User: The target is a YlmC/YmxH family sporulation protein from Eubacteriales, possibly one domain of it.

Target sequence: MVRSSELKQMEVVDVTDGKRLGMIKDLEIDLKQGKIISIVVPAPGNFFSLLLKEKVIVIPWDKIVTIGEDVILVNTEGMHISPR

Starting nanobody, numbered sequentially: QVKLQESGGGLVQPGGSLRLSCASSVPIDSFLLLGWYRQAPGKQRELVAGIVGGDQTLYADSVKGRFTISRDDAKNTVFLQMNSLTTEDTAVYYCNALYSRRGSVYTYWGQGTQVTVSS

Backbone model:
């Protein structure tokens, strides 16, 4: 059993490159089905991202490999990542 | 301090095989991710194979059916068996381990071992 506030305290790591994506900022929920369909994380931060508007990345729930105690592992292989 | 040391790299002809080893200075049974990554010159580091949650395996599409990740917890060692090698497999191969506890994520990387596939 996990509360949404606990999920938002977890760090997301992308296993495709081993990089940390940051903390969950939000969840996307299909209210009709009562299911979480995506997690929302910050767009990757580096020097160049300071020159652009801050964006988020929406990662579908089915890209989650595992949920650990403090970390969520995602596999973005083949995923078209478009910061929003 | 956790140390990971890769070994087993080298020069091999196309179609050949290599077996990589990653020795850990600590027991490996508690890591959430044990993985092999590779980086070819001018390319970004990419996952090759991983063991998640102790027994779930992941493979990059480019290596499925040719590479096998395995572990020997008694020896604190992770292996990567690489078969049917092609020149596109030429890269430095890195061992990686990830552990989390009480809101902290710890990642450890080895120094890498060179794999060169050339005729």
């Amino acid at each position: 059993m996990v509360r949404s506030s606990e999920l938002k305290q977890m760090e997301v790591v992308d296993v495709t490159d081993g990089k940390r994506l940051g903390m969950i900022k939000d969840l996307e929920i299909d209210l009709k089905q009562g299911k979480i369909i995506s997690i929302v994380v910050p767009a990757p931060g580096n020097f160049f991202s300071l020159l652009l508007k801050e964006k988020v990345i929406v990662i579908p729930w089915d890209k989650i490999v595992t949920i650990g105690e403090d970390v969520i592992l995602v596999n973005t292989e083949g995923m078209h990542i478009s910061p929003r | 301090q956790v140390k990971l040391q890769e070994s087993g790299g080298g020069l091999v002809q196309p179609g050949g095989s290599l077996r990589l080893s990653c020795a850990s200075s600590v027991p490996i049974d508690s890591f959430l991710l044990l993985g092999w990554y590779r980086q070819a010159p001018g390319k970004q580091r990419e996952l090759v194979a991983g063991i998640v949650g102790g027994d779930q395996t992941l493979y990059a599409d480019s290596v499925k059916g040719r590479f096998t990740i395995s572990r020997d917890d008694a020896k604190n060692t992770v292996f990567l068996q690489m078969n049917s090698l092609t020149t596109e497999d030429t890269a430095v191969y890195y061992c990686n381990a990830l552990y989390s506890r009480r809101g902290s994520v710890y990642t450890y990387w080895g120094q890498g071992t060179q794999v060169t596939v050339s005729s």

Advisor: Every structure and binding effect here is predicted, with no binder made or tested.

User: With the starting nanobody as the reference, which way does binding move if its leucine 98 goes to isoleucine and arginine 102 to aspartate?

Advisor: Sharply downward, by prediction. In the reference's CDR3 loop, Leu98 rests on the target's Val13 and Leu73, and the backbone of binder Arg102 hydrogen-bonds to target Asp70. The mutant has no reliable pose. A negative charge near Asp70 may be repelled, though the mutations aren't tested separately.

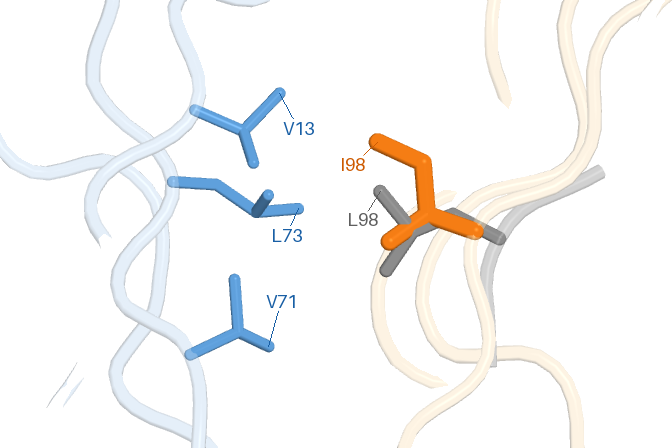
Leucine 98 to isoleucine near target Val13, Val71 and Leu73, with the old side chain gray, the new one orange and the target's residues blue. The close-ups each come from a single predicted structure, whose polar contacts are dashed; the discussion ignores those that don't recur across predictions.

User: Do leucine 33 to proline, leucine 58 to tyrosine and arginine 102 to tyrosine make a better or worse binder?

Advisor: A far worse one, as modelled, with no dependable placement. In the reference, CDR1's Leu33 grazes target Val15 and Leu73, while CDR2's Leu58 lies against target Val65. Proline could distort the backbone, and either tyrosine could fit poorly.

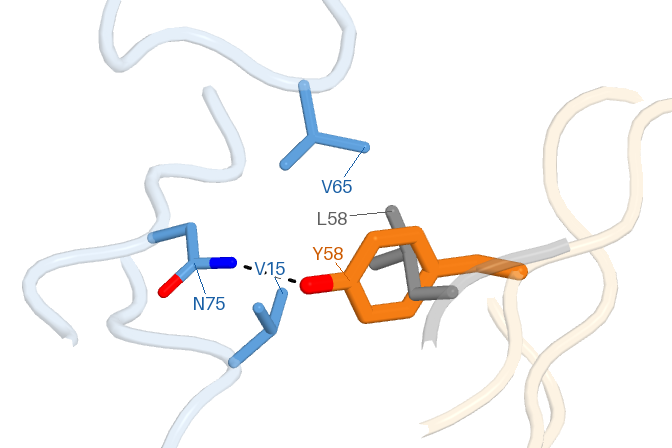
Leucine 58 to tyrosine, with target Val15, Val65 and Asn75.

User: Do leucine 32 to phenylalanine and arginine 101 to lysine give the target a stronger partner?

Advisor: No, an equivalent one is predicted. In CDR1, Phe32 keeps leucine's contacts with target Thr66 and Leu73 and also reaches Gly68 and Val71. Binder Lys101 loses the backbone hydrogen bond to target Asp70, and nearby packing shifts. Gains and losses may cancel, and the reference stays.

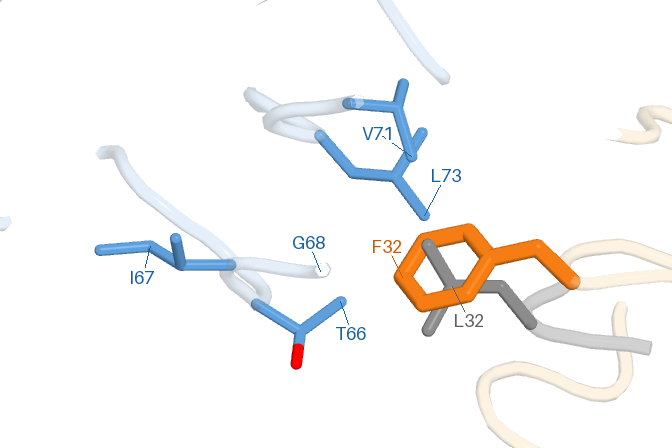
Leucine 32 to phenylalanine, with target Thr66, Gly68, Val71 and Leu73.

User: Where does a mutant with valine 52 to tryptophan and leucine 58 to valine stand?

Advisor: Far behind the reference in predicted binding, and its pose is uncertain. Both original CDR2 residues cover target Val65, with binder Val52 also touching target Thr66. Tryptophan may be too bulky here, or valine too short at 58.

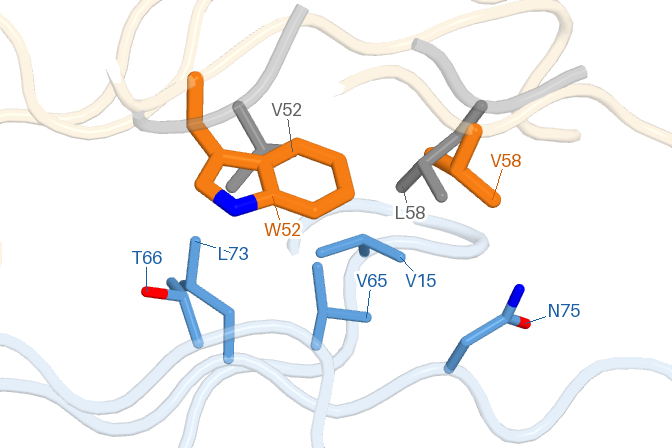
Valine 52 to tryptophan and leucine 58 to valine, with target Val15, Val65, Thr66 and Leu73.

User: Does binding improve with arginine 101 to proline and valine 105 to asparagine?

Advisor: No, computed binding declines steeply, and no clear pose emerges. The reference's Val105, in CDR3, sits against target Glu11, Arg20 and Val71, with a backbone hydrogen bond to Arg20. Asparagine may suit that spot poorly, while proline lacks the backbone NH that could bond to target Asp70.

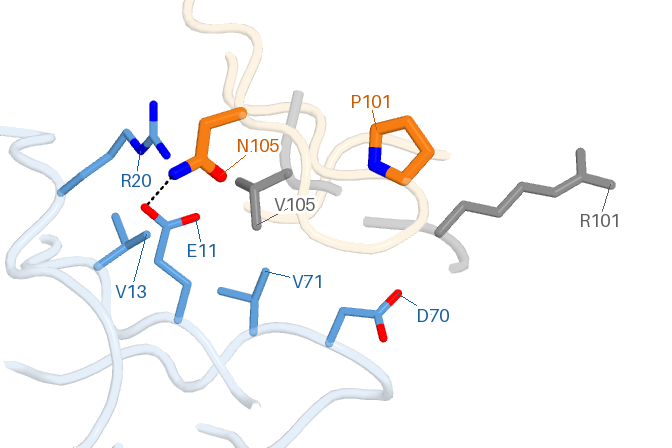
Valine 105 to asparagine and arginine 101 to proline, with target Glu11, Arg20, Asp70 and Val71.

User: What is the direction for leucine 98 to valine, arginine 102 to leucine and serine 104 to threonine?

Advisor: Downward: binding is expected to deteriorate, and the complex can't be placed reliably. Binder Ser104 has no steady contact to lose. Valine may fall short of target Val13 and Leu73, and leucine removes a positive charge near target Asp70.

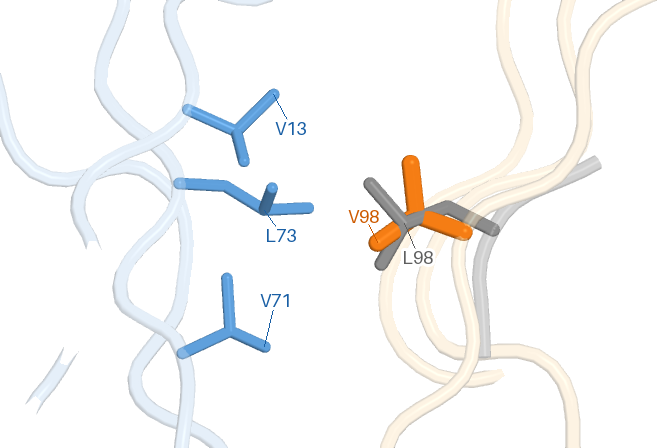
Leucine 98 to valine, with target Val13, Val71 and Leu73.

User: Is the binder better or worse with serine 100 to threonine, valine 105 to leucine and tyrosine 106 to valine?

Advisor: Much worse, the prediction says, with no settled pose. In the reference, Ser100 lies against target Asp70 and Val71, while binder Tyr106 only brushes target Arg20. Enlarging both 100 and 105 may crowd CDR3 around target Val71.

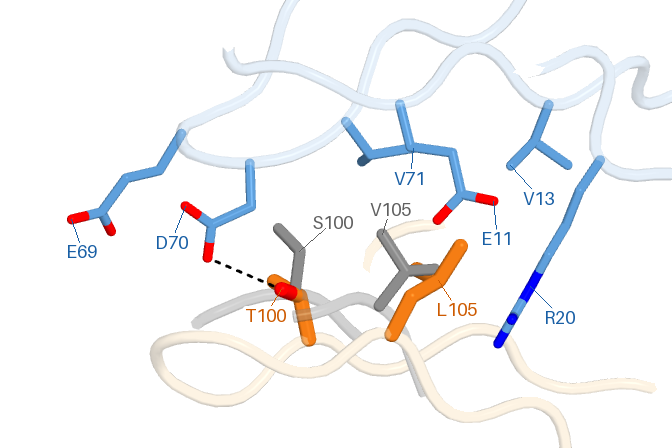
Valine 105 to leucine and serine 100 to threonine, with target Glu11, Arg20, Asp70 and Val71.

User: Does the target get a stronger partner from leucine 33 to serine, serine 100 to tyrosine and valine 105 to glutamate?

Advisor: No, a far weaker one is predicted, without a trustworthy pose. Serine gives up hydrophobic surface near target Val15 and Leu73, tyrosine adds bulk by target Asp70, and glutamate brings like charge toward target Glu11. Any of these could contribute.

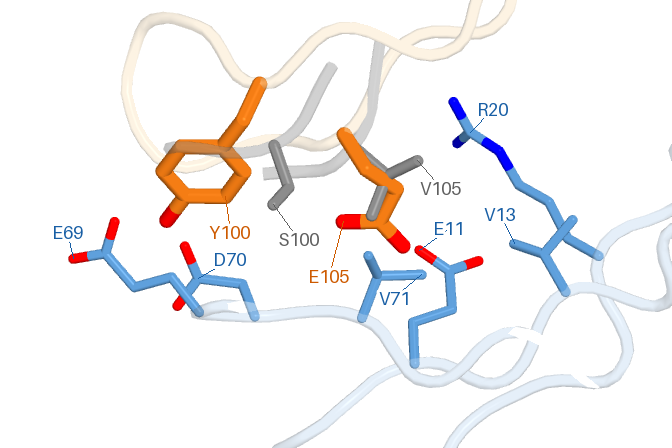
Valine 105 to glutamate and serine 100 to tyrosine, laid onto the reference pose, with target Glu11, Arg20, Asp70 and Val71.

User: Where do leucine 98 to tyrosine and glycine 103 to leucine leave the binder?

Advisor: Far behind the reference, as computed, and without a convincing placement. Tyrosine may overfill the space over target Val13 and Leu73. Binder Gly103 bonds through its backbone to target Asp70, a polar setting where leucine may have little to offer.

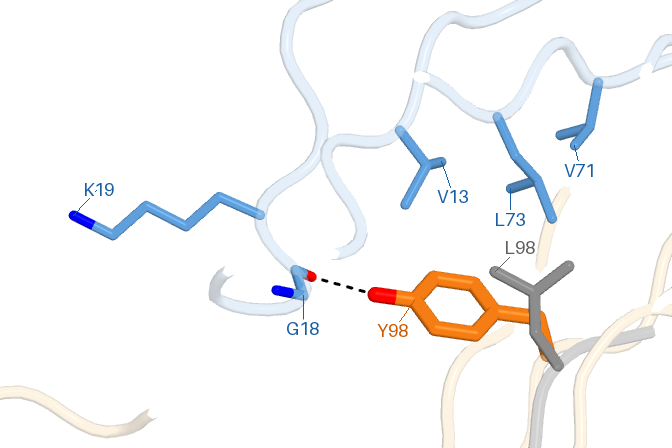
Leucine 98 to tyrosine, with target Val13, Gly18, Val71 and Leu73.

User: Is binding improved by serine 100 to glycine and glycine 103 to lysine?

Advisor: Yes, predicted binding improves, and this mutant becomes the reference. Binder Lys103 keeps the backbone bond to target Asp70, and also lies along target Gln9 and hydrogen-bonds to it. Binder Gly100 only skims target Asp70 and Val71. Lysine plausibly suits this acidic region and glycine may give the loop room, but their shares can't be separated.

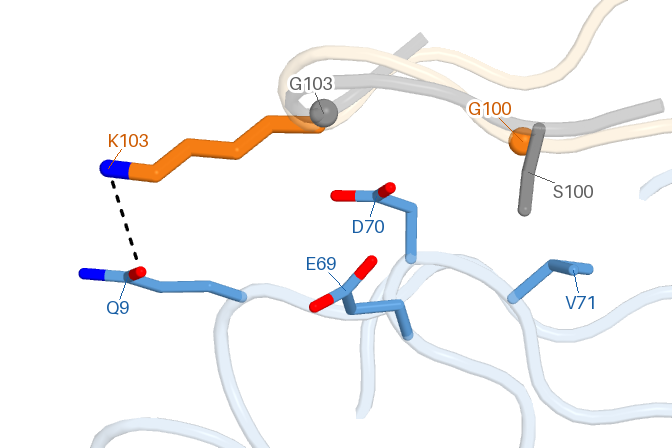
Glycine 103 to lysine and serine 100 to glycine, with target Gln9, Glu69, Asp70 and Val71.

User: Which way does binding go with glycine 53 to asparagine, tyrosine 59 to asparagine and serine 104 to arginine?

Advisor: Upward in the prediction, so all three carry into a new reference. In CDR2, Asn53 hydrogen-bonds to target Thr66, where glycine made no steady contact. Binder residues 59 and 104 lose faint touches on target Glu77 and Asp70, respectively. Binder Val105 gains target Val13, while binder Lys103 loses its bond to target Gln9. The amide pairing with threonine is a plausible, unproven source of the gain.

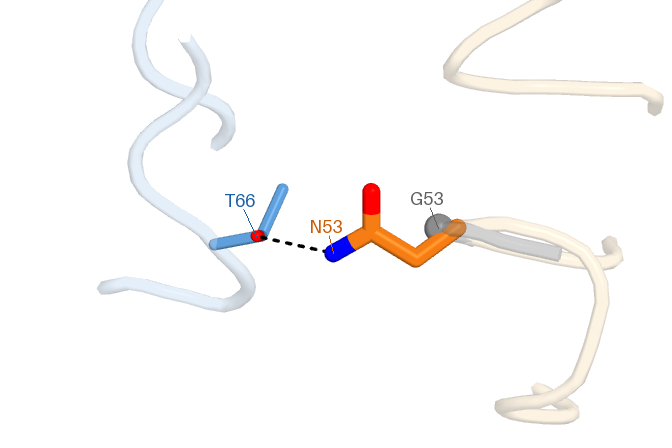
Glycine 53 to asparagine, with target Thr66.

User: Do glycine 100 to glutamine, arginine 101 to lysine and valine 105 to tryptophan make it better or worse?

Advisor: Worse, as modelled, despite added contacts. Binder Gln100 touches target Gly68 and hydrogen-bonds to the backbone of Glu69, Asp70 and Val71. Binder Trp105 keeps valine's packing and bonds to target Glu11, but loses the backbone bond to target Arg20. Binder Lys101 has no steady contact. Bulk may strain the loop, though the contacts don't settle it.

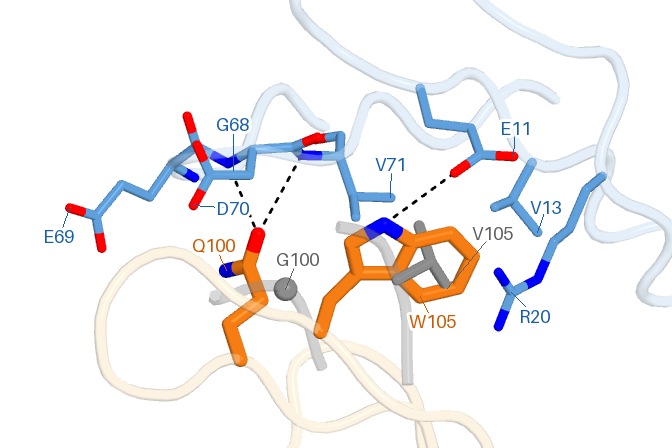
Valine 105 to tryptophan and glycine 100 to glutamine, with target Glu11, Arg20, Glu69, Asp70 and Val71.

User: Do arginine 101 to threonine and lysine 103 to proline yield a stronger partner?

Advisor: No, a weaker one is expected. In the reference, Lys103 lies against target Gln9, bonds to the backbone of target Glu69, and holds target Asp70 by a salt bridge and a backbone bond. Proline, lacking both charge and NH, loses all of this, which probably outweighs a new backbone bond from binder Gly100 to target Asp70. Binder residue 101 stays marginal.

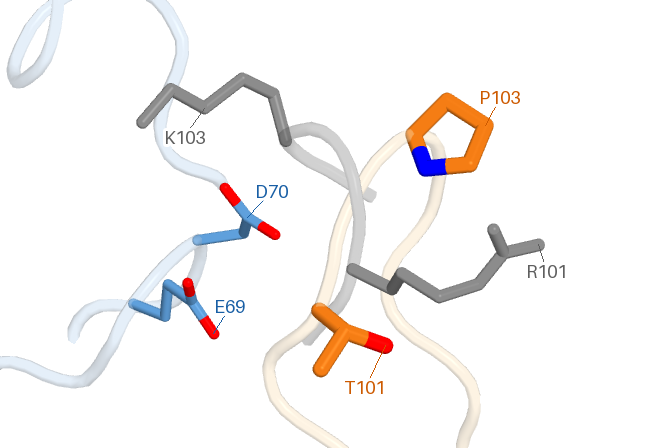
Lysine 103 to proline and arginine 101 to threonine, the old binder laid onto the new pose, with target Glu69 and Asp70.

User: Where does the mutant with valine 52 to isoleucine, leucine 58 to methionine and threonine 107 to leucine stand?

Advisor: Level with the reference in predicted binding, so it isn't kept. Binder Ile52 retains target Val65 and Thr66 but loses Leu73, binder Met58 trades target Val65 for Val15, and binder Leu107 firms up a light contact with target Arg20. These modest hydrophobic swaps seem mostly to redistribute packing.

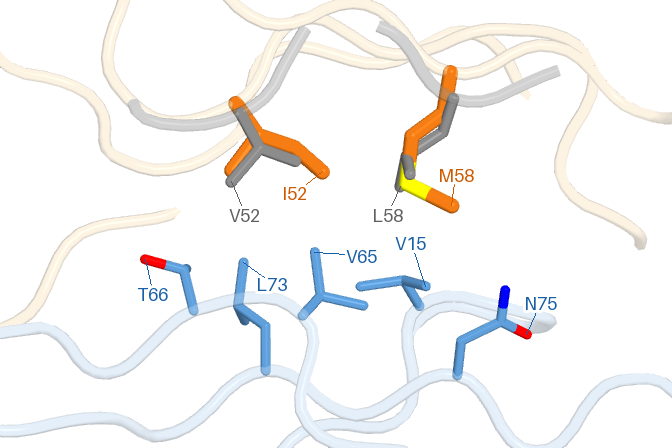
Valine 52 to isoleucine and leucine 58 to methionine, with target Val15, Val65, Thr66 and Leu73.

User: Does binding improve with arginine 102 to isoleucine and tyrosine 106 to arginine?

Advisor: No, computed binding declines. Binder Ile102 makes backbone bonds to target Glu69 and Asp70, where the reference's arginine only grazes Asp70. Binder residue 106 loses its slight touch on target Arg20, and binder Val105 leaves target Val13. The contacts explain little, but removing positive charge near the target's acids, or adding it near Arg20, may cost something.

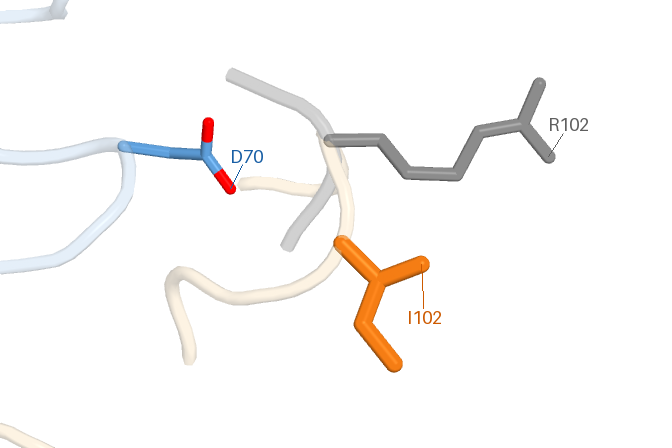
Arginine 102 to isoleucine, with target Asp70.

User: What direction does binding take with leucine 33 to tryptophan and valine 105 to alanine?

Advisor: Upward: binding is predicted to improve, making this the reference. Binder Trp33 settles onto target Val15 and Leu73, which leucine hardly reached. Binder Ala105 sheds packing except on target Val71, but its backbone now bonds to target Glu11 as well as Arg20. Binder Lys103 adds contact with target Met10 and a backbone bond to Glu11. The ring may fill a hydrophobic gap while alanine lets CDR3 draw closer, though neither is tested alone.

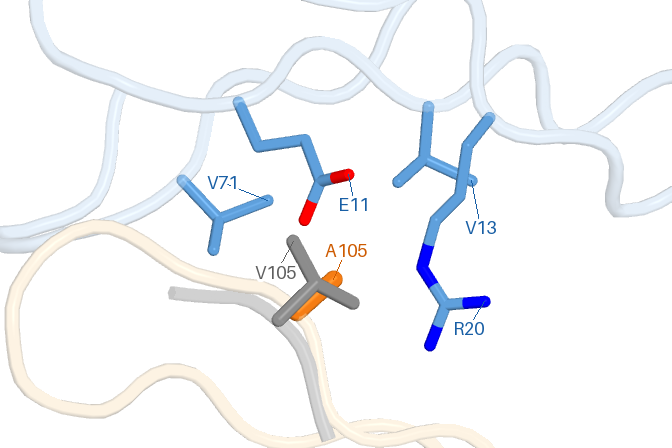
Valine 105 to alanine, with target Glu11, Val13, Arg20 and Val71.

User: Is it a better or worse binder with leucine 32 to isoleucine and arginine 101 to leucine?

Advisor: Neither; predicted binding stays comparable, and the reference stands. Binder Ile32 adds target Val71 to Thr66 and Leu73, while binder Ala105 loses Val71. Binder residue 101 barely meets target Asp70 either way, suggesting its charge matters little.

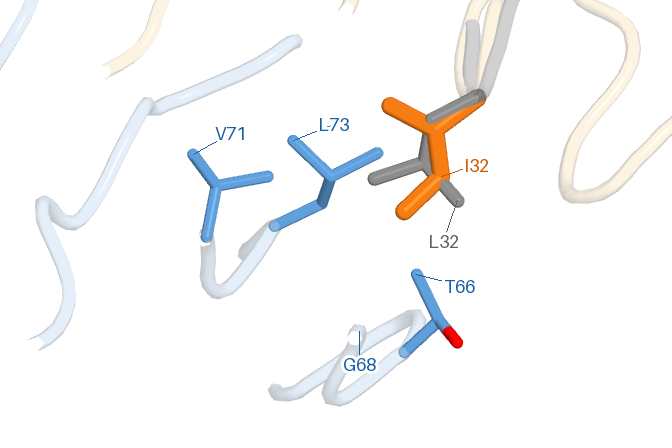
Leucine 32 to isoleucine, with target Thr66, Gly68, Val71 and Leu73.

User: Do leucine 32 to isoleucine, aspartate 55 to threonine and leucine 98 to isoleucine give a stronger partner?

Advisor: No, an equivalent one by prediction, so the reference is unchanged. Binder Ile32 again gains target Val71 as binder Ala105 loses it, and CDR2 position 55 makes no steady contact before or after. Binder Ile98 keeps target Val13 but loses Leu73. Its tolerance here points toward Asp102 as the first mutant's problem, although the surrounding sequence differs.

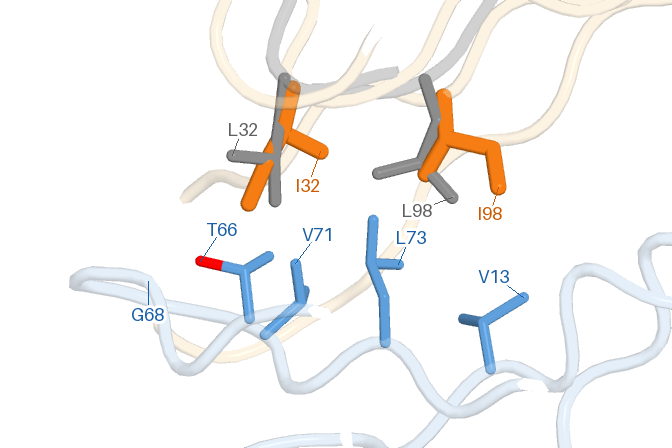
Leucine 32 to isoleucine and leucine 98 to isoleucine, with target Val13, Thr66, Val71 and Leu73.

User: Which design is best overall?

Advisor: The current reference, which carries Trp33, Asn53, Asn59, Gly100, Lys103, Arg104 and Ala105. Its predicted binding is far better than the starting nanobody's, and its modelled interface is confident.

Final sequence: QVKLQESGGGLVQPGGSLRLSCASSVPIDSFLWLGWYRQAPGKQRELVAGIVNGDQTLNADSVKGRFTISRDDAKNTVFLQMNSLTTEDTAVYYCNALYGRRKRAYTYWGQGTQVTVSS

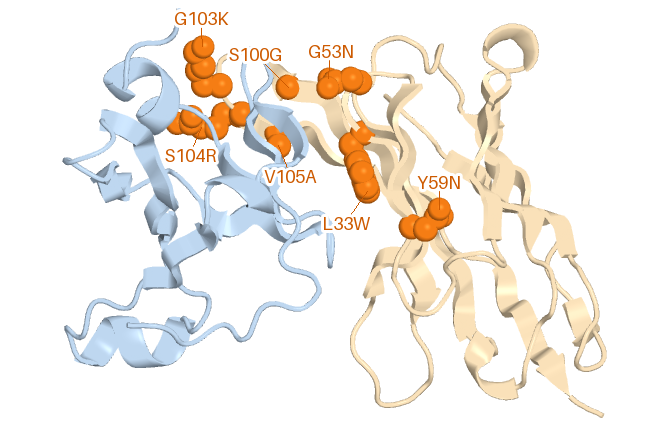
The whole final complex, with the target pale blue, the binder pale orange and side chains that differ from the start as orange spheres.

User: What does this target want from a binder?

Advisor: The predictions favor hydrophobic cover for the target's Val13, Val15, Val65 and Leu73. On the binder, that means tryptophan at 33, medium aliphatic side chains at 52, 58 and 98, and leucine, isoleucine or phenylalanine at 32, with Asn53 bonding to target Thr66. The binder's framework Tyr37 and Leu47, never varied, grip the target's stretch from Val15 to Gly18.

In CDR3, they favor small residues at 100 and 105 and positive ones at 102 and 103, with the loop's backbone bonding to target Glu11, Arg20 and Asp70. Binder Arg104 ends up against target Met23, while binder position 101 appears more permissive.

They disfavor mutants with proline at binder positions 33, 101 or 103, aromatics at 52, 58 or 98, larger residues at 100 or 105, or any tested replacement of Arg102. Because the mutations come in groups, these preferences are inferences, and extra contacts alone don't ensure better predicted binding.